A phenylalanine ring sits on a beta strand of large ribosomal subunit protein bL25, from Pseudomonadota, in a site rich in polar and charged side chains. That site is the target of a 94-residue helical minibinder. Every structure and binding effect described here is computed, and none is measured.

Target: MDIVIKAAKRVEQGSSASRRLRRAGQVPAILFGADQDAVSVTLDHNQMYHLLHKEAFHASILSIDVDGTVERAVLRDAQWHPYKQLVLHMDFMRIKTGVAITMKVPLHFTNEDAAPGLKLQNGIASHILTDVEVSTLPRNLPEFIEVDLTGMNLGDSITIAQLKLPEGVEVIDHGHPDQVVVTILSPQVKEADTEEAEGGEAEVGGGDAAEE

Starting binder: QEFYEYAYEVLKFMGEELDKFENEEDEDDSEEMKEFKRRYKKLFKKYKKKGLATEEIIKLLKKLYILLMDADDDDEIINEEAEEILDELEELLQ

Here is the predicted structure of the unmutated complex.
């Protein structure tokens, strides 16, 4: 997906200038990286607000048109107002051809109807992670990674090491390849119960052994 | 590697903006916000003297900068978040 954003170079800095540009419906941002000096830009707030709610925006190479000059970049960070529907600031990192980038890519859990634990055994999928950090060349960056739940039973789980990755994509596990991504749990509620991580004993209908 | 490059670019940008900030005072700021900005300036100078900082310190400095300099709303929740970050940074940068 090729997402195009119009931006303008920012001419004034400081808190008074930031307040003025926000009153004009704009959001401040920085464009940095690729051995070029950082540039402060402004973007249309309503456009950014809607794009930030799109999964693809967070995991795609963007085309940012800064006063007629197009640069390829990825969204690196966005800071929201604590309680208002307002984007305070955005960071975009320029990409370089042939240089790997690190991105958080969302996970899509598929084939729930083919998981006996969910369909037949009255289990609930507990999504421990919603995204994973990957390292890849820009051209190989996926919009999402599928996690196939086919054949999973109550108490089964999938770890980072078990993820099926597209060609050229490596997961960054930070030394924890056994980190659980998803597990199928008994709907027996965990309201004051401490047994979520309790090992071993498969409790039929009540307790579940998470994969170790 | 990539985080280090990102952090370096942010530090350079913040240093340039801090210099402008020292020469301008925003008359619309509350006294509490003015005090927060003064505390931030001191912390940033300590950070620069210590050189390379941890990822946590860099993230907090950036987040705080945006709250103080780019937020449009000076209310209790913004001030509480800013003060929490200031307190944490002051402890980390002792």
């Amino acid at each position: 997906m090729d997402i195009v954003i119009k931006a303008a170079k920012r001419v004034e800095q400081g808190s008074s200038a930031s307040r003025r540009l926000r009153r004009a419906g704009q959001v401040p941002a920085i464009l940095f990286g690729a051995d070029q000096d950082a540039v402060s830009v402004t973007l249309d707030h309503n456009q950014m607000y809607h794009l930030l709610h799109k999964e693809a925006f967070h995991a795609s190479i963007l085309s940012i048109d800064v006063d007629g000059t197009v640069e390829r970049a990825v969204l690196r960070d966005a800071q929201w107002h604590p309680y208002k529907q307002l984007v305070l600031h955005m960071d975009f990192m320029r990409i370089k051809t042939g240089v790997a980038i690190t991105m958080k890519v969302p996970l899509h859990f598929t084939n729930e109807d083919a998981a006996p634990g969910l369909k037949l055994q009255n289990g609930i999928a507990s999504h421990i992670l919603t995204d994973v950090e990957v390292s890849t060349l820009p051209r190989n960056l996926p919009e999402f990674i599928e996690v196939d739940l086919t054949g999973m039973n109550l108490g089964d789980s999938i770890t980072i090491a078990q993820l099926k990755l597209p060609e050229g994509v490596e997961v960054i596990d930070h030394g924890h390849p056994d980190q659980v991504v998803v597990t199928i749990l008994s709907p027996q509620v965990k309201e004051a119960d401490t047994e979520e991580a309790e090992g071993g004993e498969a409790e039929v209908g009540g307790g579940d052994a998470a994969e170790e | 590697q990539e985080f280090y490059e990102y952090a370096y670019e942010v530090l350079k940008f913040m240093g340039e903006e801090l210099d402008k900030f020292e020469n301008e005072e925003d008359e619309d700021d509350s006294e509490e916000m003015k005090e927060f900005k003064r505390r931030y300036k001191k912390l940033f100078k300590k950070y620069k003297k210590k050189g390379l900082a941890t990822e946590e310190i860099i993230k907090l400095l950036k987040k705080l900068y945006i709250l103080l300099m780019d937020a449009d709303d000076d209310d209790e929740i913004i001030n509480e978040e800013a003060e929490e970050i200031l307190d944490e940074l002051e402890e980390l940068l002792q």

A script picks each change, and each mutant is compared with the running best, initially the starting binder. The changed residue always belongs to the binder, and the residues it touches belong to the target.

What does F13W do in helix 1, where Phe13 rests against the target's Ile30?

Prediction: Affinity stays about the same. Tryptophan keeps that contact, reaches His89 and hydrogen-bonds to Ser40, yet these additions bring no evident benefit.

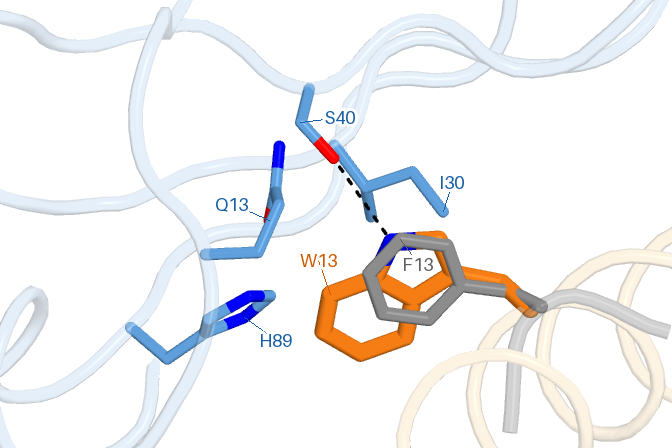
F13W near Gln13, Ile30, Ser40 and His89, with the old side chain gray, the new one orange and target residues blue. Each close-up shows one of several predicted models, with close polar atoms joined by dashes; the text goes by what most predictions agree on, which may be fewer bonds.

How does K62I fare in helix 3, where Lys62 forms salt bridges with Asp77 and Asp91?

Prediction: The change is expected to reduce affinity. The mutant has no reliable modelled pose, but isoleucine probably leaves those acids without a charged partner.

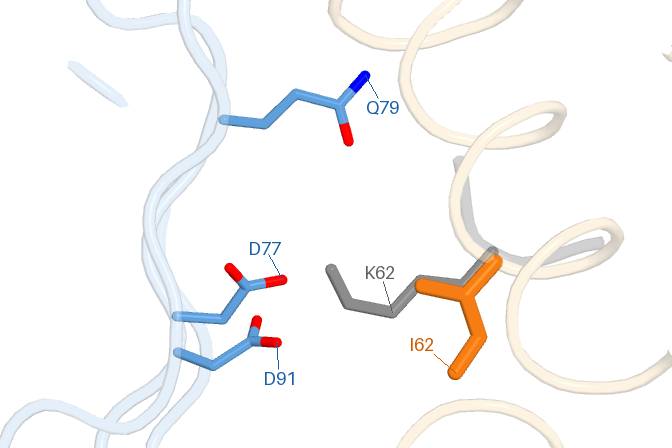
K62I laid onto the earlier design's pose, with Asp77, Gln79 and Asp91.

What about K62H, which offers histidine to the same aspartates?

Prediction: Predicted affinity falls, and the pose is again uncertain. Histidine is shorter than lysine and mostly neutral, so it likely makes a poor substitute.

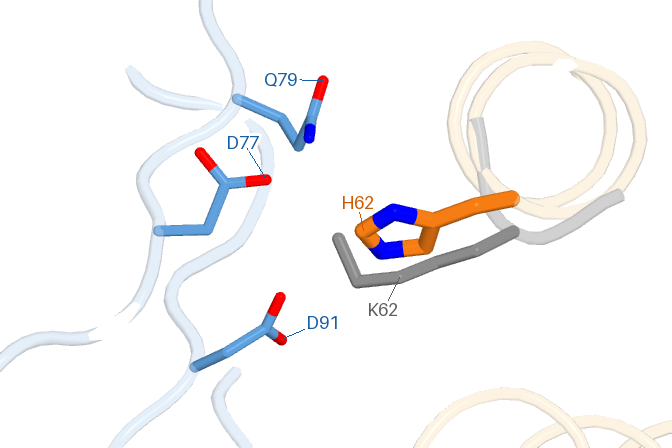
K62H with the target's Asp77, Gln79 and Asp91.

What follows from D26L? Asp26, in a loop, hydrogen-bonds to Ser15 and the backbone of Ser16, and pairs with Arg19.

Prediction: Expected affinity is essentially unchanged. Leucine makes no lasting contact, while the binder's Ala71 gains a backbone hydrogen bond to Arg19. The aspartate's contacts appear dispensable.

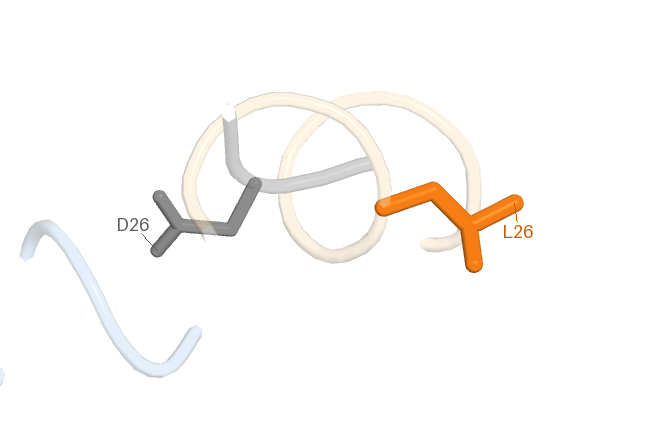
D26L, with the earlier binder laid onto the mutant's pose.

How does K63E play out in helix 3, where Lys63 hydrogen-bonds to Gln79 through its backbone?

Prediction: The predicted effect is neutral. Glutamate keeps the backbone bond and leans against Gln79, suggesting that lysine's charge contributes little.

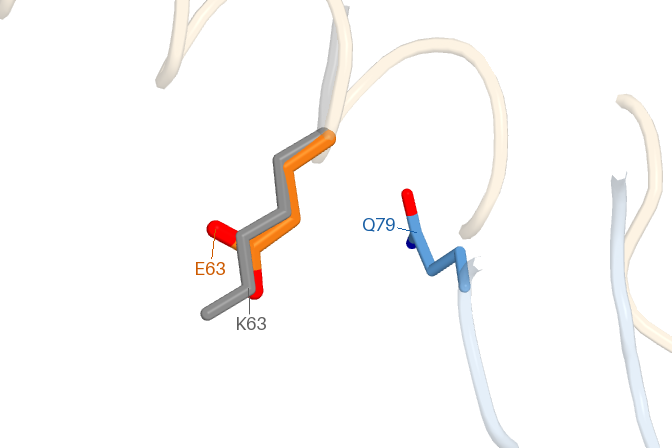
K63E beside the target's Gln79.

What comes of D73E, which lengthens a loop acid paired with Lys84?

Prediction: Modelled affinity holds level. Glu73 pairs with Arg19 instead, plausibly trading one salt bridge for a comparable one.

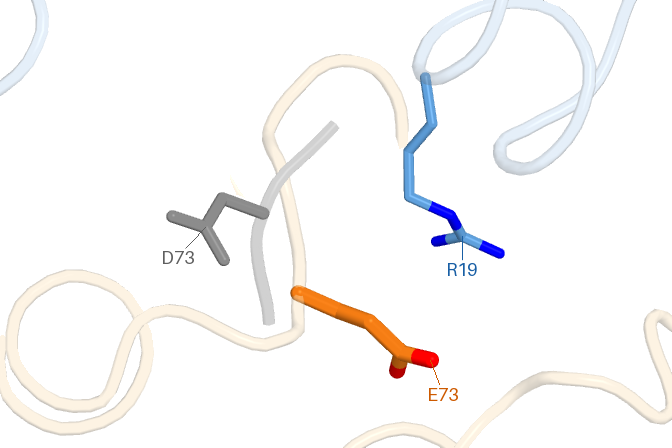
D73E with Arg19, the earlier binder laid onto the mutant's pose.

What happens with I66E in helix 3, where Ile66 nestles against Gln79 and His89?

Prediction: This is a large predicted loss, and no dependable pose emerges. Isoleucine probably seals this patch of the target's strands from water, and burying a carboxylate there would be costly.

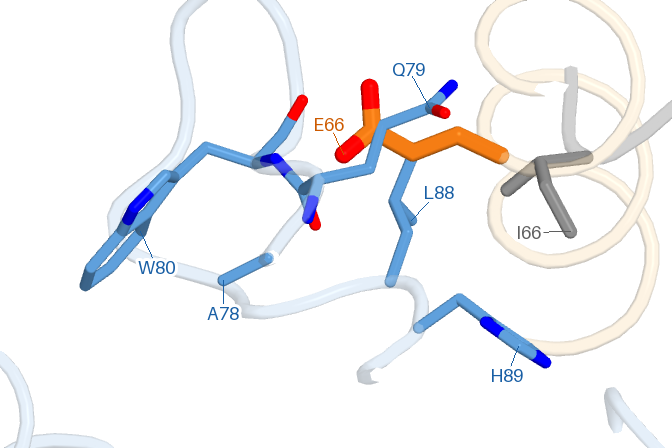
I66E laid onto the earlier design's pose, with Ala78, Gln79, Trp80, Leu88 and His89.

How does D73Y do, placing an aromatic ring where Asp73 meets Lys84?

Prediction: The predicted effect is negative. With the pose uncertain, the cause is too, although the bulky ring may fit this loop poorly.

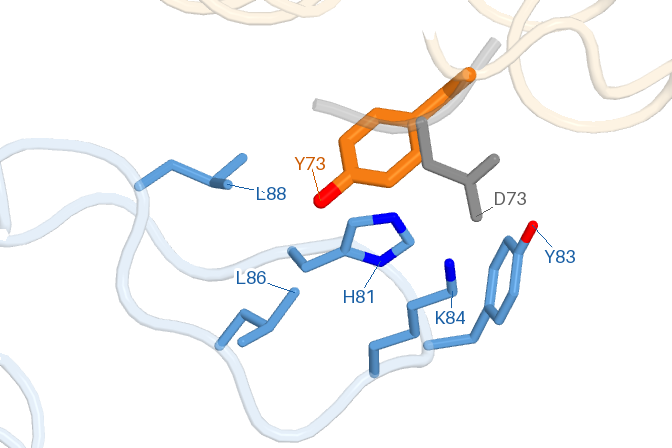
D73Y with the target's His81, Tyr83, Lys84, Leu86 and Leu88.

And D26Y, at the loop aspartate that touches Ser15, Ser16 and Arg19?

Prediction: Affinity is expected to drop, and the model finds no convincing placement. Leucine is tolerated here, so tyrosine's size or shape is a likelier cause than the missing charge.

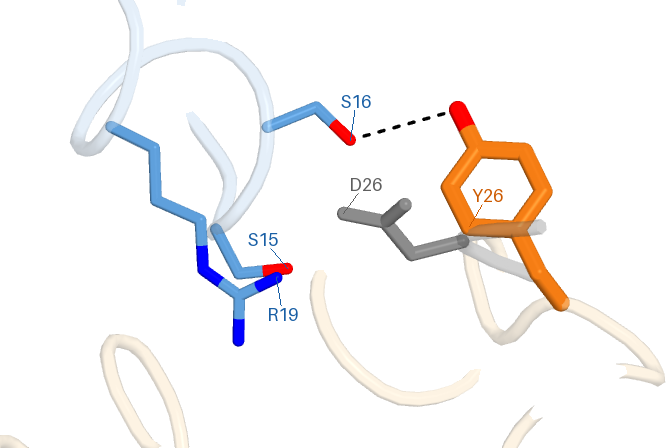
D26Y with the target's Ser15, Ser16 and Arg19.

What does K63R do at the lysine whose backbone bonds to Gln79?

Prediction: The change is expected to enhance affinity. Arg63 hydrogen-bonds to Gln79 and to the backbone of Trp80. Since glutamate makes no difference here, the benefit probably comes from arginine's reach and hydrogen-bond donors more than from charge. Nearby, the binder's Asp75 shifts from Tyr83 to His81. K63R is carried into the running best.

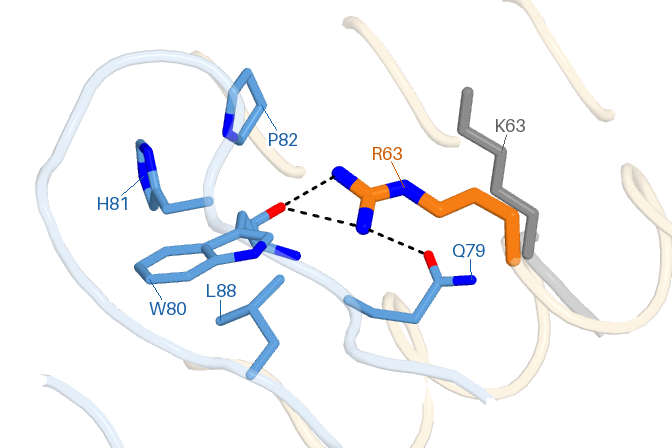
K63R with the target's Gln79, Trp80, His81, Pro82 and Leu88.

What is the effect of M69A in helix 3, where Met69 now makes a backbone hydrogen bond to Ser18?

Prediction: The result is a predicted loss. Alanine only grazes Gly14, Ser15 and Ser18, and may be too small to fill the space beside the target's helix.

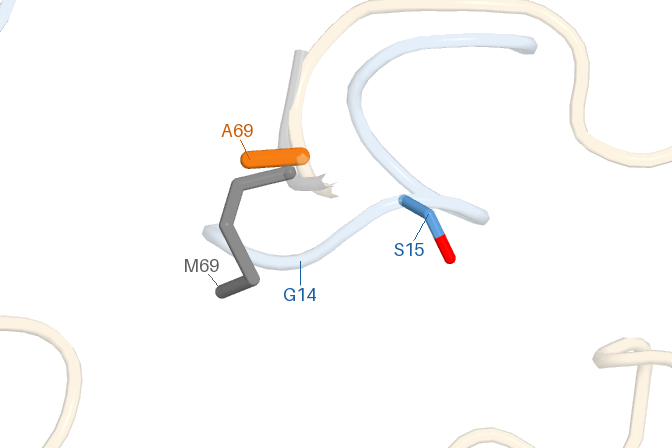
M69A with the target's Gly14 and Ser15.

Where does D70F lead? Asp70, in helix 3, pairs with Arg10, hydrogen-bonds to Ser18 and His89, touches Pro28 and bonds to Arg22 through its backbone.

Prediction: Predicted affinity rises. Phe70 keeps the backbone bond and settles against Ser18, Pro28 and His89. The ring likely covers this hollow without the cost of stripping water from an acid. The binder's Asp72 also gains a salt bridge to Arg22, while its Asp73 loses one to Arg19. D70F joins K63R in the running best.

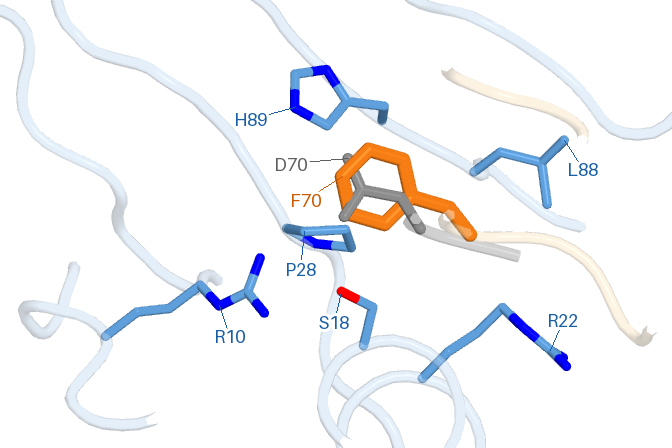
D70F with the target's Arg10, Ser18, Arg22, Pro28, Leu88 and His89.

What about D29E, at a loop aspartate that forms a salt bridge with Arg19?

Prediction: Little changes in predicted affinity. Glu29 gives up the bridge and merely brushes Ser15, so this pairing seems to count for little.

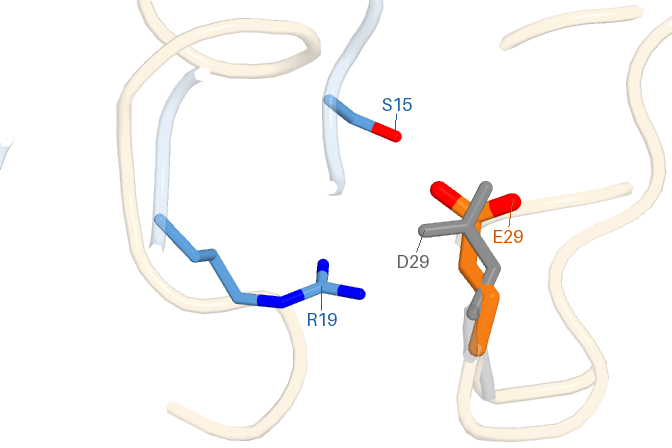
D29E with the target's Ser15 and Arg19.

How does Y6E fare in helix 1? Tyr6 lies against Arg76 and the target's phenylalanine, Phe32, and hydrogen-bonds to Asp91.

Prediction: The predicted effect is positive. Glu6 loses the bond to Asp91 but still touches Phe32, reaches Met93 and forms a salt bridge with Arg76. That charge pairing is a plausible source of the gain. The binder's Met14 also meets Ile30. The running best now carries Y6E, K63R and D70F.

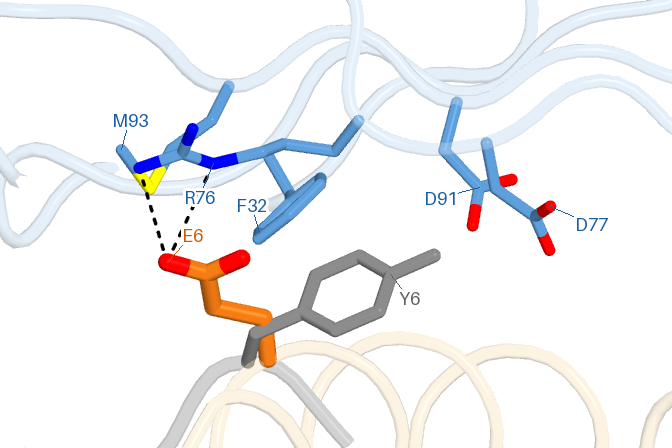
Y6E with the target's Phe32, Arg76, Asp77, Asp91 and Met93.

What does K62E do, reversing the charge of the lysine that bridges Asp77 and Asp91?

Prediction: Expected affinity falls. Glu62 sits close to both acids and presumably repels them. Together with the isoleucine and histidine mutants, this points to a need for positive charge here.

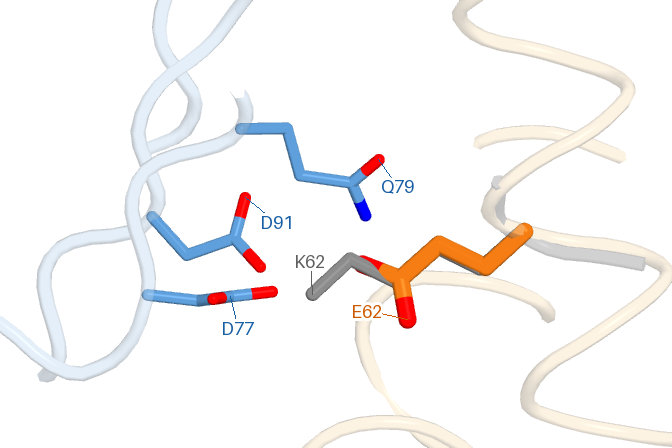
K62E with the target's Asp77, Gln79 and Asp91.

What comes of M69F, with Met69 now resting against Gly14?

Prediction: There is no appreciable predicted gain or loss. Phe69 makes a backbone hydrogen bond to Ser18. Given the alanine result, side-chain bulk may matter more than exact shape.

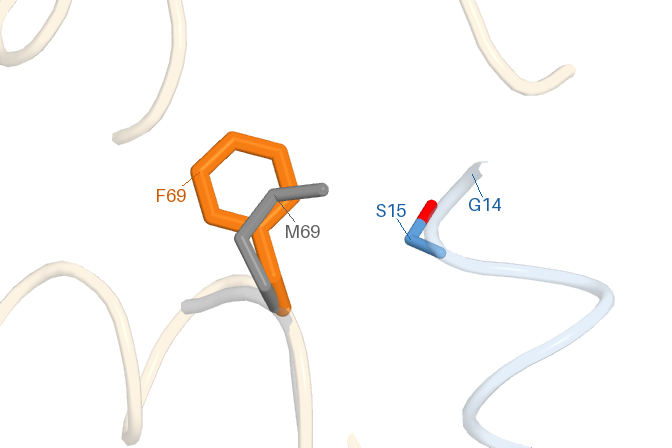
M69F with the target's Gly14 and Ser15.

How does I78V do in helix 4, where Ile78 touches His81 and Pro82?

Prediction: Computed affinity is much as before. Valine keeps the same partners, so isoleucine's extra carbon appears unnecessary.

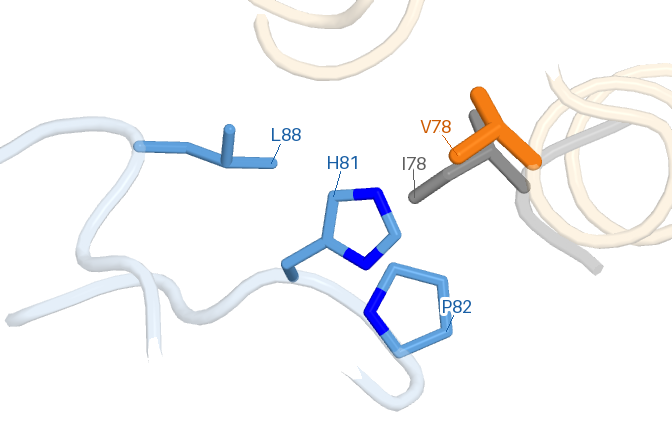
I78V with the target's His81, Pro82 and Leu88.

What happens with D73P, now that Asp73 simply lies against Arg19?

Prediction: The expected effect is negligible. Proline keeps that contact, although the binder's Asp72 loses its bridge to Arg22. This loop position apparently does not need an acid.

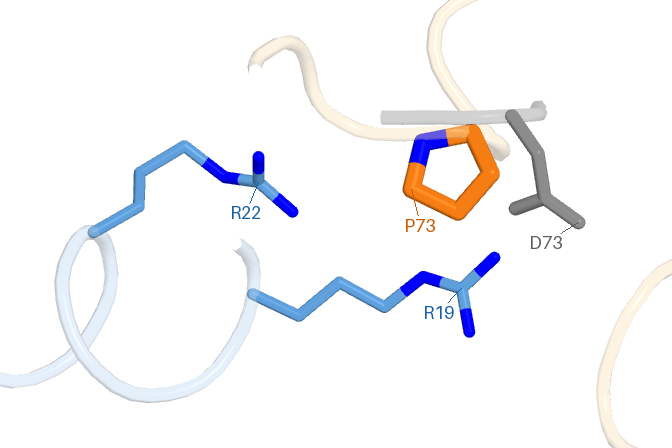
D73P with the target's Arg19 and Arg22.

The best design overall combines Y6E, K63R and D70F. It shows a large predicted gain over the starting binder, and its interface is modelled with confidence.

Final binder: QEFYEEAYEVLKFMGEELDKFENEEDEDDSEEMKEFKRRYKKLFKKYKKKGLATEEIIKLLKRLYILLMFADDDDEIINEEAEEILDELEELLQ

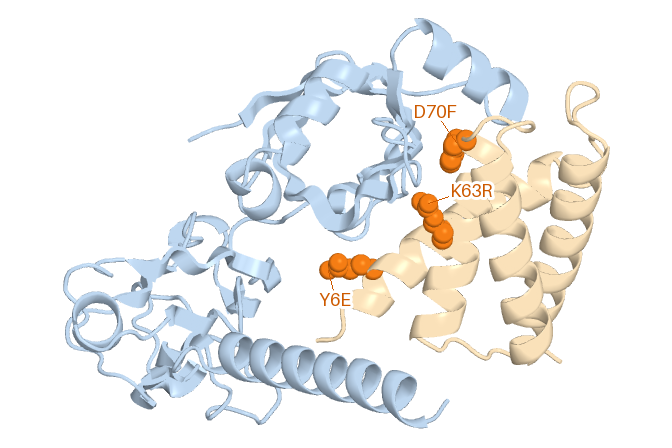
The whole final complex, with the target pale blue, the binder pale orange and the side chains that differ from the start as orange spheres.

Against this target, the predictions favor an interface carried by the binder's helix 3. They call for lysine at 62 facing the target's Asp77 and Asp91, and arginine at 63 reaching Gln79 and the Trp80 backbone. They also favor hydrophobic isoleucine at 66 against Gln79, Leu88 and His89, a sizeable side chain at 69, and phenylalanine at 70 over Ser18, Pro28 and His89. In helix 1, glutamate at 6 suits the target's Arg76, beside Phe32.

There is more freedom at the edges. Position 13 accepts phenylalanine or tryptophan, 78 accepts isoleucine or valine, and the salt bridges from loop positions 26, 29 and 73 look optional. The predictions argue most strongly against an acid at 66, and also against losing the positive charge at 62, shrinking 69 to alanine, or placing tyrosine at 26 or 73.